# Sequence changes in a nanobody designed against a *Thermacetogenium phaeum* protein

Target, a putative Se/S carrier protein-like domain-containing protein: MADGGGSFAVTVFTFPSTHYALKAEKICQEAGVKALLIPLPRDIRADCGLALILRPAMRLRAEELLKGQDVRWDGVHQLAGEGRQGRMWKNLLADPGEGE

Starting nanobody (VHH): QVQLVESGGGSVQAGGSLRLSCAASGYTYKPGLVAWFRQAPGKGDERVAVILIFLNRTNYADSVKGRFTISQDNAKNTVYLQMNSLKPEDTALYYCASIQMDPGFGLKDNWGQGTQVTVSS

The target site comprised strand residues, including Val12, Leu36 to Pro39, His77 and Leu79, a loop from Leu40 to Ile44, and a helix bearing Gln85, Met88, Trp89 and Leu92. Another helix contributed Glu25 and Gln29.

All structures and binding outcomes were computed predictions, and none was measured in an assay. Numbering is sequential along each chain and follows no antibody scheme. Each variant was made from, and compared with, the best design so far, called the reference.

## F54I

Binder Phe54, in CDR2, had no assignable contacts because the starting design could not be placed reliably on the target. After F54I, the binder was predicted to bind about as before. Its placement remained uncertain, and the change was dropped.

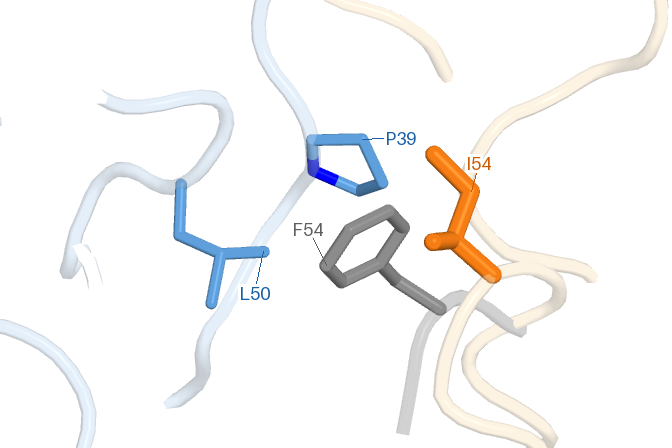
F54I, with the old side chain in gray, the new one in orange, and target Pro39 and Leu50 in blue. Only one of the repeated predictions is pictured each time, with dashes for its possible hydrogen bonds; a bond that most other predictions lack is treated as absent in the text.

## L55D and M101E

Acidic residues replaced binder Leu55 (CDR2) and Met101 (CDR3), whose partners were likewise unknown. Swapped into the reference, the changes impaired predicted binding and were discarded. No dependable structure was available to explain why.

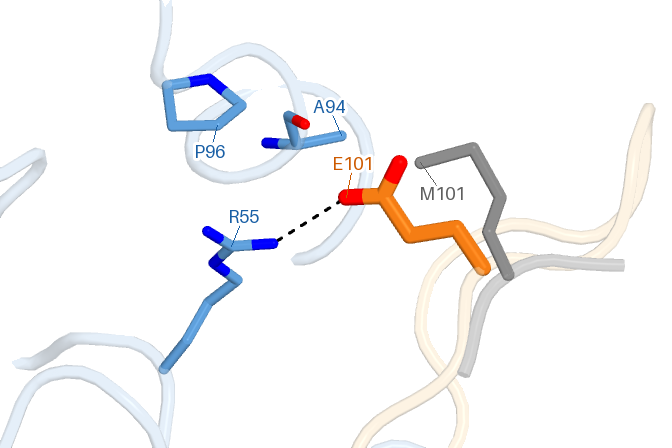
M101E near target Arg55, Ala94 and Pro96, with the old binder laid onto the new pose.

## P31D

Binder Pro31, in CDR1 and also without defined contacts, became aspartate. Placed in the reference, P31D shifted predicted binding favorably and was kept. The binder now adopted a defined pose, although Asp31 only grazed target Pro39. So slight a contact did not explain the gain; removing proline may have let the loop settle differently.

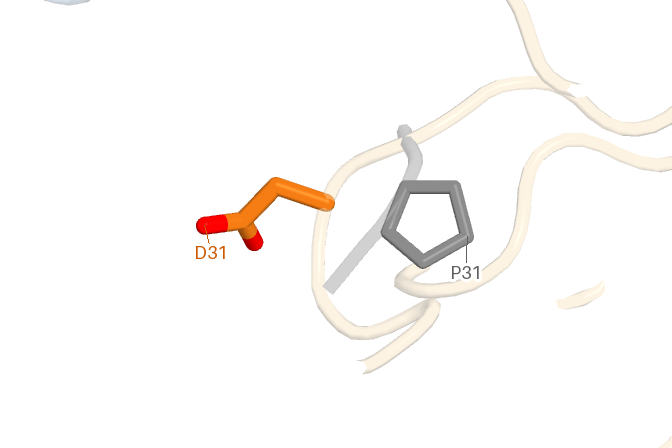
P31D, with the old binder laid onto the new pose and no target residue close enough to draw.

## I99N and F105L

In CDR3, Ile99 had packed against target Ile38, Met88 and Leu92, and Phe105 against target Val12, Thr14, His77 and Leu79. After I99N and F105L, the binder was expected to bind more loosely, and neither was kept. The pose became uncertain again. A polar amide among hydrophobic residues, loss of the aromatic ring, or both could have been responsible.

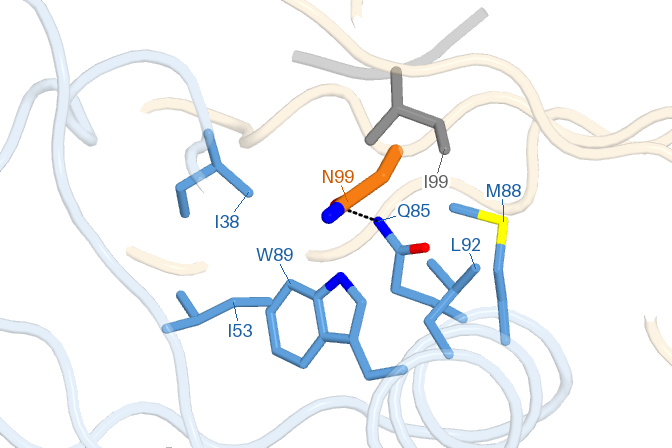
I99N among target Ile38, Met88, Trp89 and Leu92.

## F54S

Binder Phe54 had rested on target Leu50. Swapping serine into the reference did not appreciably alter predicted binding, and the reference stood. Ser54 only brushed target Pro39. Other contacts were both lost and gained, with binder Val50 reaching target Leu36, so the ring appeared dispensable.

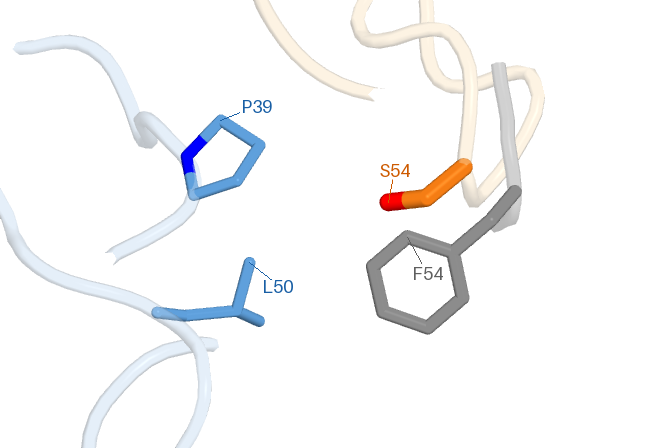
F54S beside target Pro39 and Leu50.

## D102L and F105Y

In CDR3, Asp102 had skimmed target Pro41 and Ile44, while Phe105 occupied the patch around target His77 and Leu79. Together, the changes left predicted binding about where it was and were not adopted. Leu102 stayed peripheral. Tyr105 left target Val12, reached Leu40 and Ile44, and hydrogen-bonded to His77, suggesting that this patch accepted either aromatic ring.

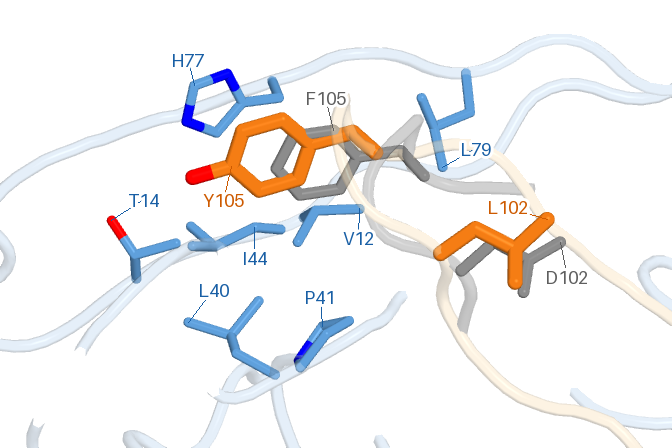
F105Y and D102L with target Leu40, Pro41, Ile44, His77 and Leu79.

## I99S and P103R

Binder Ile99 had contacted target Ile38, Met88 and Leu92, and Pro103, also in CDR3, had lain against target Pro41 and Ile44. After both changes, modelled binding was looser, and the reference was retained. The pose shifted, with Ser99 hydrogen-bonding to target Trp89 and Arg103 forming a salt bridge with target Asp43. These polar interactions apparently could not replace the earlier hydrophobic fit.

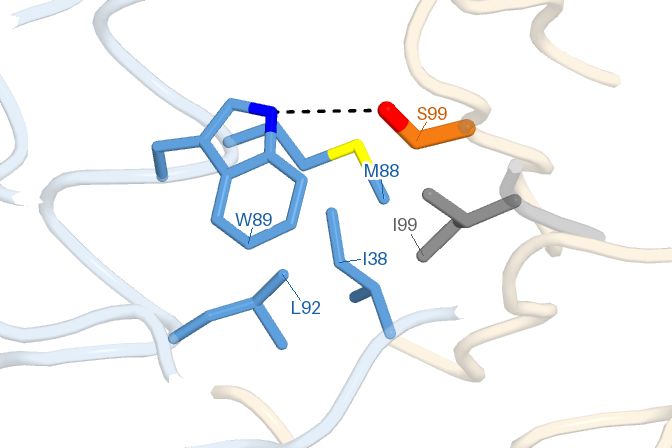
I99S with target Ile38, Met88, Trp89 and Leu92.

## R57M and P103L

Arg57, in CDR2, had touched target Leu22 and formed a salt bridge with Glu25, while binder Pro103 met target Pro41 and Ile44. Introduced into the reference, the pair impaired computed binding and was rejected. No reliable pose remained. Loss of the charge pair or of proline's hold on the loop shape was a plausible cause.

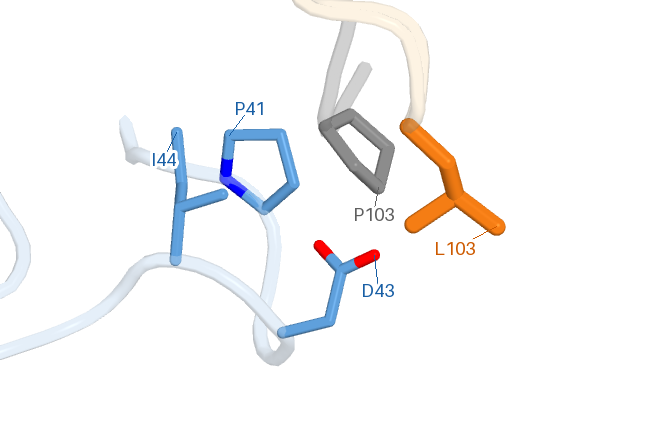
P103L near target Pro41, Asp43 and Ile44.

## R57K and M101I

Binder Arg57 had paired with target Glu25. Binder Met101 had packed against target Ile38, Leu40 and Trp89, with a backbone hydrogen bond to Pro39. The two changes shifted predicted binding favorably and were carried forward. Lys57 preserved the salt bridge, while Ile101 lost the hydrogen bond and nestled among target Val12, Ile38, Leu40 and Leu79. A branched side chain may have suited this aliphatic surface, although neither change was tested alone.

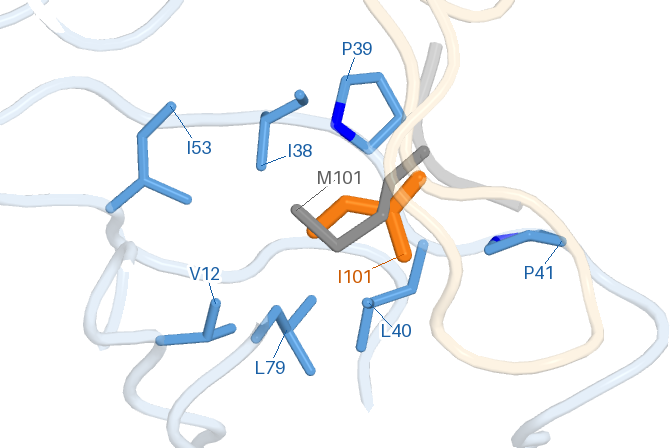
M101I among target Val12, Ile38, Leu40 and Leu79.

## G32E and I99L

Gly32, in CDR1, had scarcely reached target Pro39, and binder Ile99 now lay on target Trp89 and Leu92. After G32E and I99L, the binder was predicted to bind more tightly and became the reference. Glu32 remained marginal, Leu99 added target Met88, and binder Asp31 settled onto target Pro39. Better packing on the helix or an adjustment of CDR1 could have accounted for the gain.

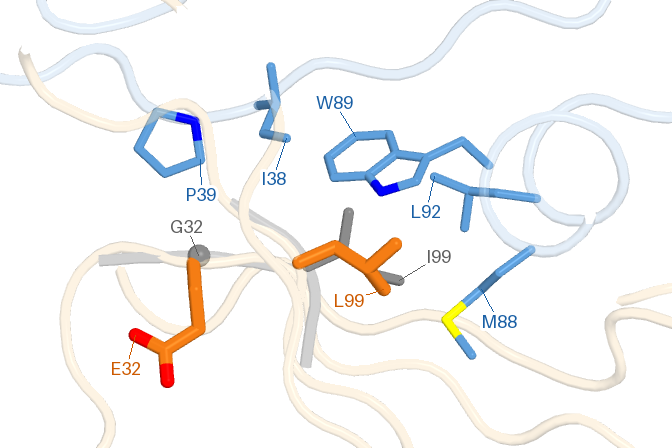
I99L and G32E with target Pro39, Met88, Trp89 and Leu92.

## G104R

Gly104, in CDR3, had made no persistent target contact. Swapped into the reference, arginine made little difference to predicted binding and was not kept. Arg104 formed a salt bridge with target Asp43, and binder Asp31 formed one with target Arg42. Packing lost at target Leu36, Pro39 and Pro41 may have offset both.

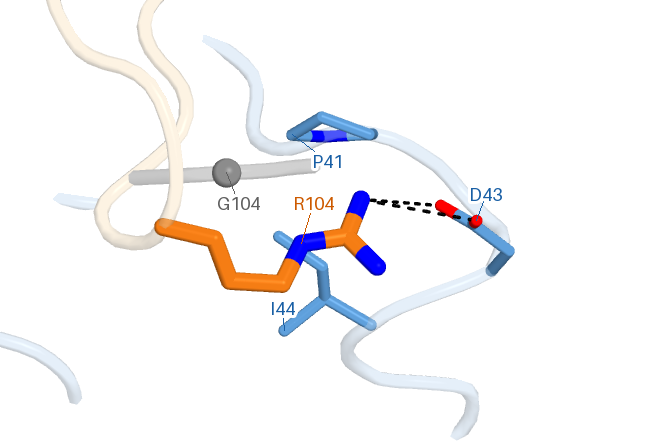
G104R near target Pro41, Asp43 and Ile44, with the old binder laid onto the new pose.

## G106T and D109N

In CDR3, Gly106 had grazed target Leu79, and Asp109 had hydrogen-bonded to target Gln85 and Trp89 while touching Met88. Placed in the reference, the changes moved computed binding favorably, and both were kept. Thr106 found no lasting partner. Asn109 packed against all three helix residues and hydrogen-bonded to target Trp89 and the Gln85 backbone. A neutral amide may have fitted there better than a charge, though threonine could also have stiffened the loop.

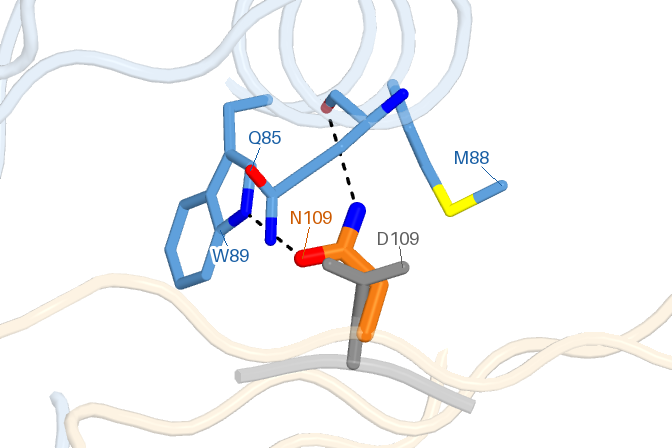
D109N against target Gln85, Met88 and Trp89.

## Y29F and F54S

Tyr29, in CDR1, had lacked a stable contact, and binder Phe54 had covered target Pro39 and Leu50. After both changes, the binder was expected to bind more tightly and became the reference. Phe29 still had no steady partner, Ser54 only brushed target Pro39, and binder Val50 and Phe105 regained target Leu36 and Val12, respectively. Because F54S alone had been neutral earlier, the gain may have reflected an indirect effect of Y29F or the altered background.

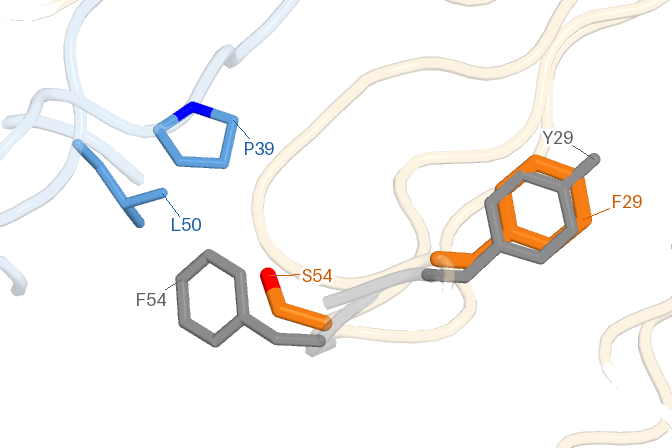
F54S and Y29F with target Pro39 and Leu50.

## A35R and L55M

Ala35, in CDR1, had just reached target Leu92, and binder Leu55 had rested on target Leu50. Swapped into the reference, the changes severely impaired predicted binding and were discarded. The binder could no longer be placed reliably. A long, charged arginine probably found no room beside the hydrophobic helix, although a contribution from L55M could not be excluded.

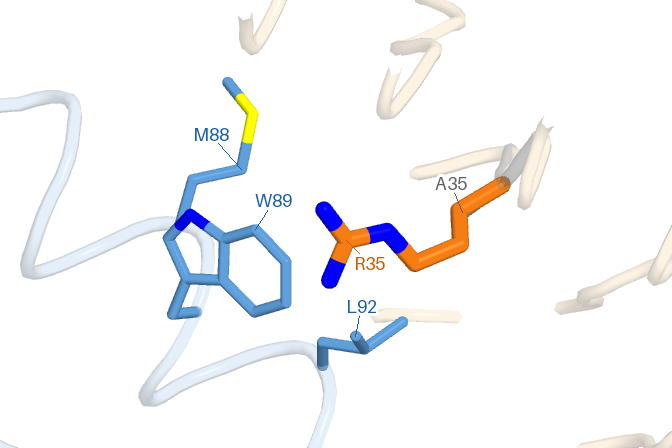
A35R near target Met88, Trp89 and Leu92, with the variant laid onto the earlier design's pose.

## D31Y and F105T

Binder Asp31 had contacted target Pro39, and binder Phe105 had spanned target Val12, Ile44, His77 and Leu79. The pair shifted modelled binding unfavorably and was dropped. Tyr31 kept the proline contact, but Thr105 reached only target Leu79, making loss of the large ring the likelier cause.

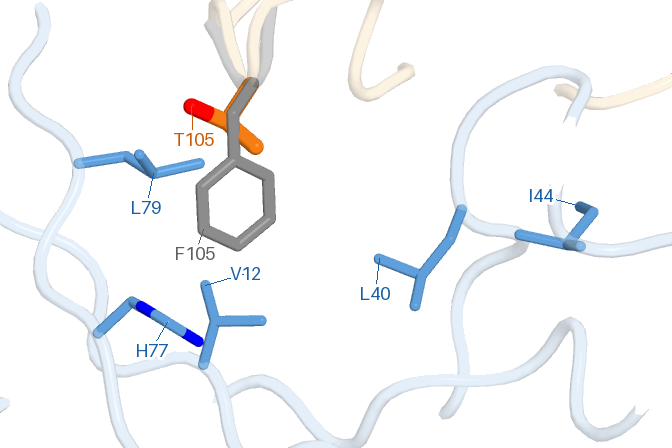
F105T with target Val12, Ile44, His77 and Leu79.

## L99F and Q100G

Binder Leu99 had packed against target Met88 and Trp89, while its neighbor Gln100 lightly touched target Ile38 and Trp89. After both changes, the binder was predicted to bind much as before, so the reference stood. Phe99 added target Leu92 and Gly100 stayed marginal, but binder Ala97 and Asn109 lost target Met88. The helix seemed to tolerate a larger hydrophobic group without net benefit.

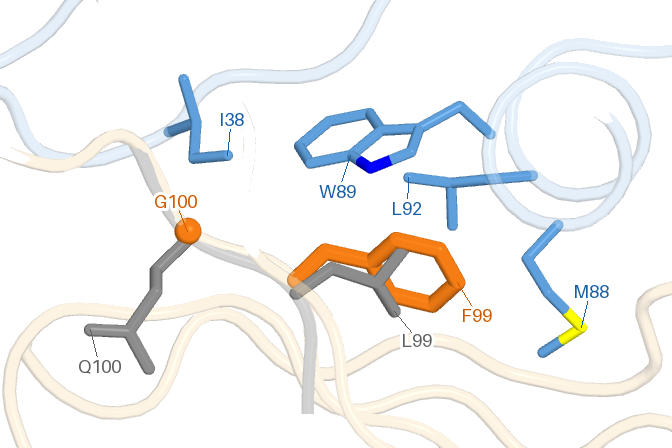
L99F and Q100G with target Ile38, Met88, Trp89 and Leu92.

## N59H and G104A

Asn59, in CDR2, had lain on target Leu36, and binder Gly104 had skimmed target Asp43. Introduced into the reference, the changes scarcely altered computed binding and were not adopted. His59 added hydrogen bonds to target Glu25 and Gln29, while Ala104 had no consistent contact. Reduced packing by binder Ile101 and Phe105 may have cancelled any benefit.

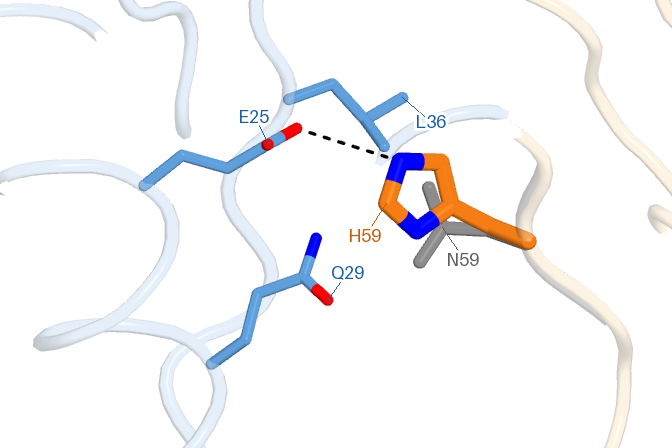
N59H with target Glu25, Gln29 and Leu36.

## E32M and K57Q

Binder Glu32 had grazed target Pro39, and binder Lys57 had formed a salt bridge with target Glu25 while touching Leu37. Placed in the reference, the changes shifted predicted binding unfavorably and were rejected. Met32 remained peripheral, and Gln57 made only a hydrogen bond to target Glu25. The missing positive charge was a likely cause, consistent with the R57M variant, though packing at target Leu36, Pro39 and Leu50 also diminished.

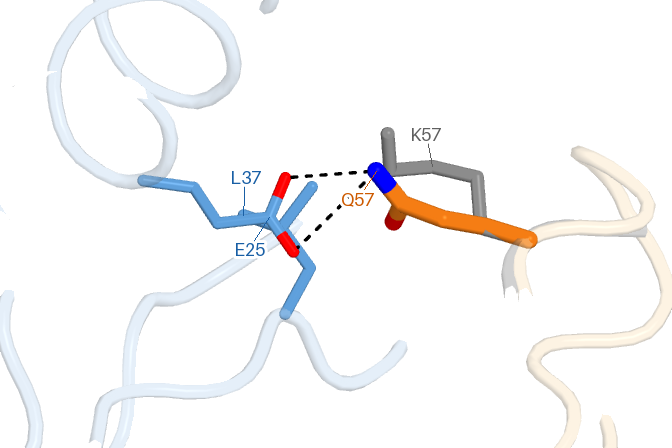
K57Q beside target Glu25 and Leu37.

## L33P and L52I

Leu33, in CDR1, had contacted target Ile38, and Leu52, in CDR2, had contacted target Leu37 and Pro39. After both changes, the binder was expected to bind more loosely, and neither was kept. Pro33 still met target Ile38, and Ile52 exchanged target Leu37 for Leu36. Binder framework residue Phe37 lost target Asn91 and Leu92, suggesting that proline's backbone constraint or isoleucine's branching had disturbed the neighboring fit.

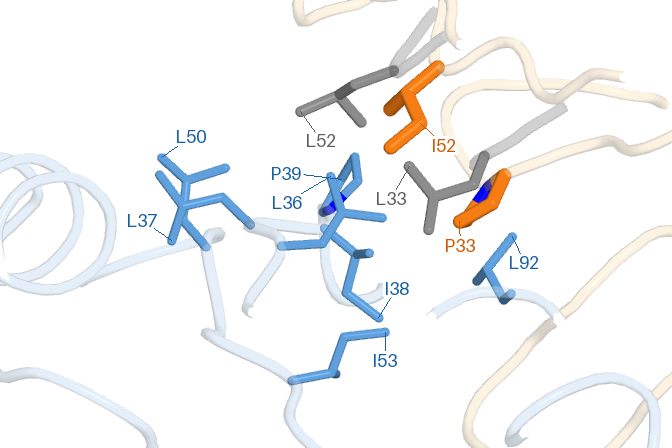
L52I and L33P with target Leu36, Leu37, Ile38, Pro39 and Leu92.

## The resulting design

The best design was the reference established by Y29F and F54S, which also carried P31D, G32E, R57K, I99L, M101I, G106T and D109N. It was predicted to bind far better than the start, with a confidently modelled interface.

Final sequence: QVQLVESGGGSVQAGGSLRLSCAASGYTFKDELVAWFRQAPGKGDERVAVILISLNKTNYADSVKGRFTISQDNAKNTVYLQMNSLKPEDTALYYCASLQIDPGFTLKNNWGQGTQVTVSS

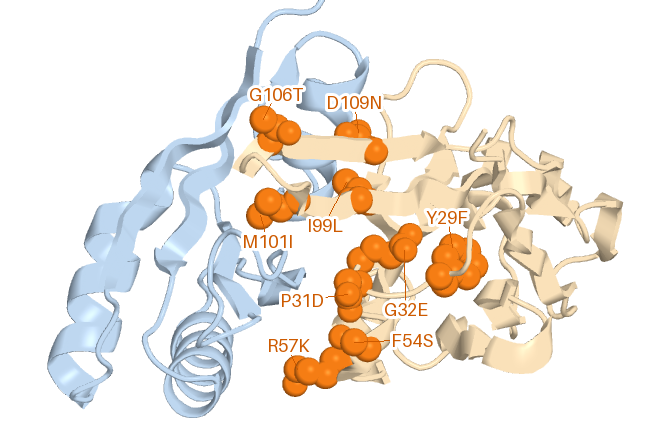
The final complex, with the target in pale blue, the binder in pale orange, and side chains that differ from the start as orange spheres.

## What the predictions favored

The predictions favored a largely hydrophobic CDR3 spanning the target's strands and helix. This meant leucine or phenylalanine at binder position 99 against target Met88 and Trp89, isoleucine at 101 against target Ile38 and Leu40, and an aromatic ring at 105 against target His77 and Leu79. Binder Leu107, a neutral Asn109, and framework Phe37 and Trp111 extended the contact along the helix.

Outside CDR3, they favored a positive residue at binder position 57 opposite target Glu25, leucines at 33 and 52 along target Leu37 to Pro39, and aspartate over proline at 31. Binder position 54 needed no ring, and extra polar bonds from 59 or 104 brought no net gain.

Features to avoid in the binder were polar residues at 99, smaller nonaromatic residues at 105, neutral residues at 57, proline at 33 and, especially, a bulky charged residue at 35. Most changes were made in pairs, so these single-position preferences remained largely inferences.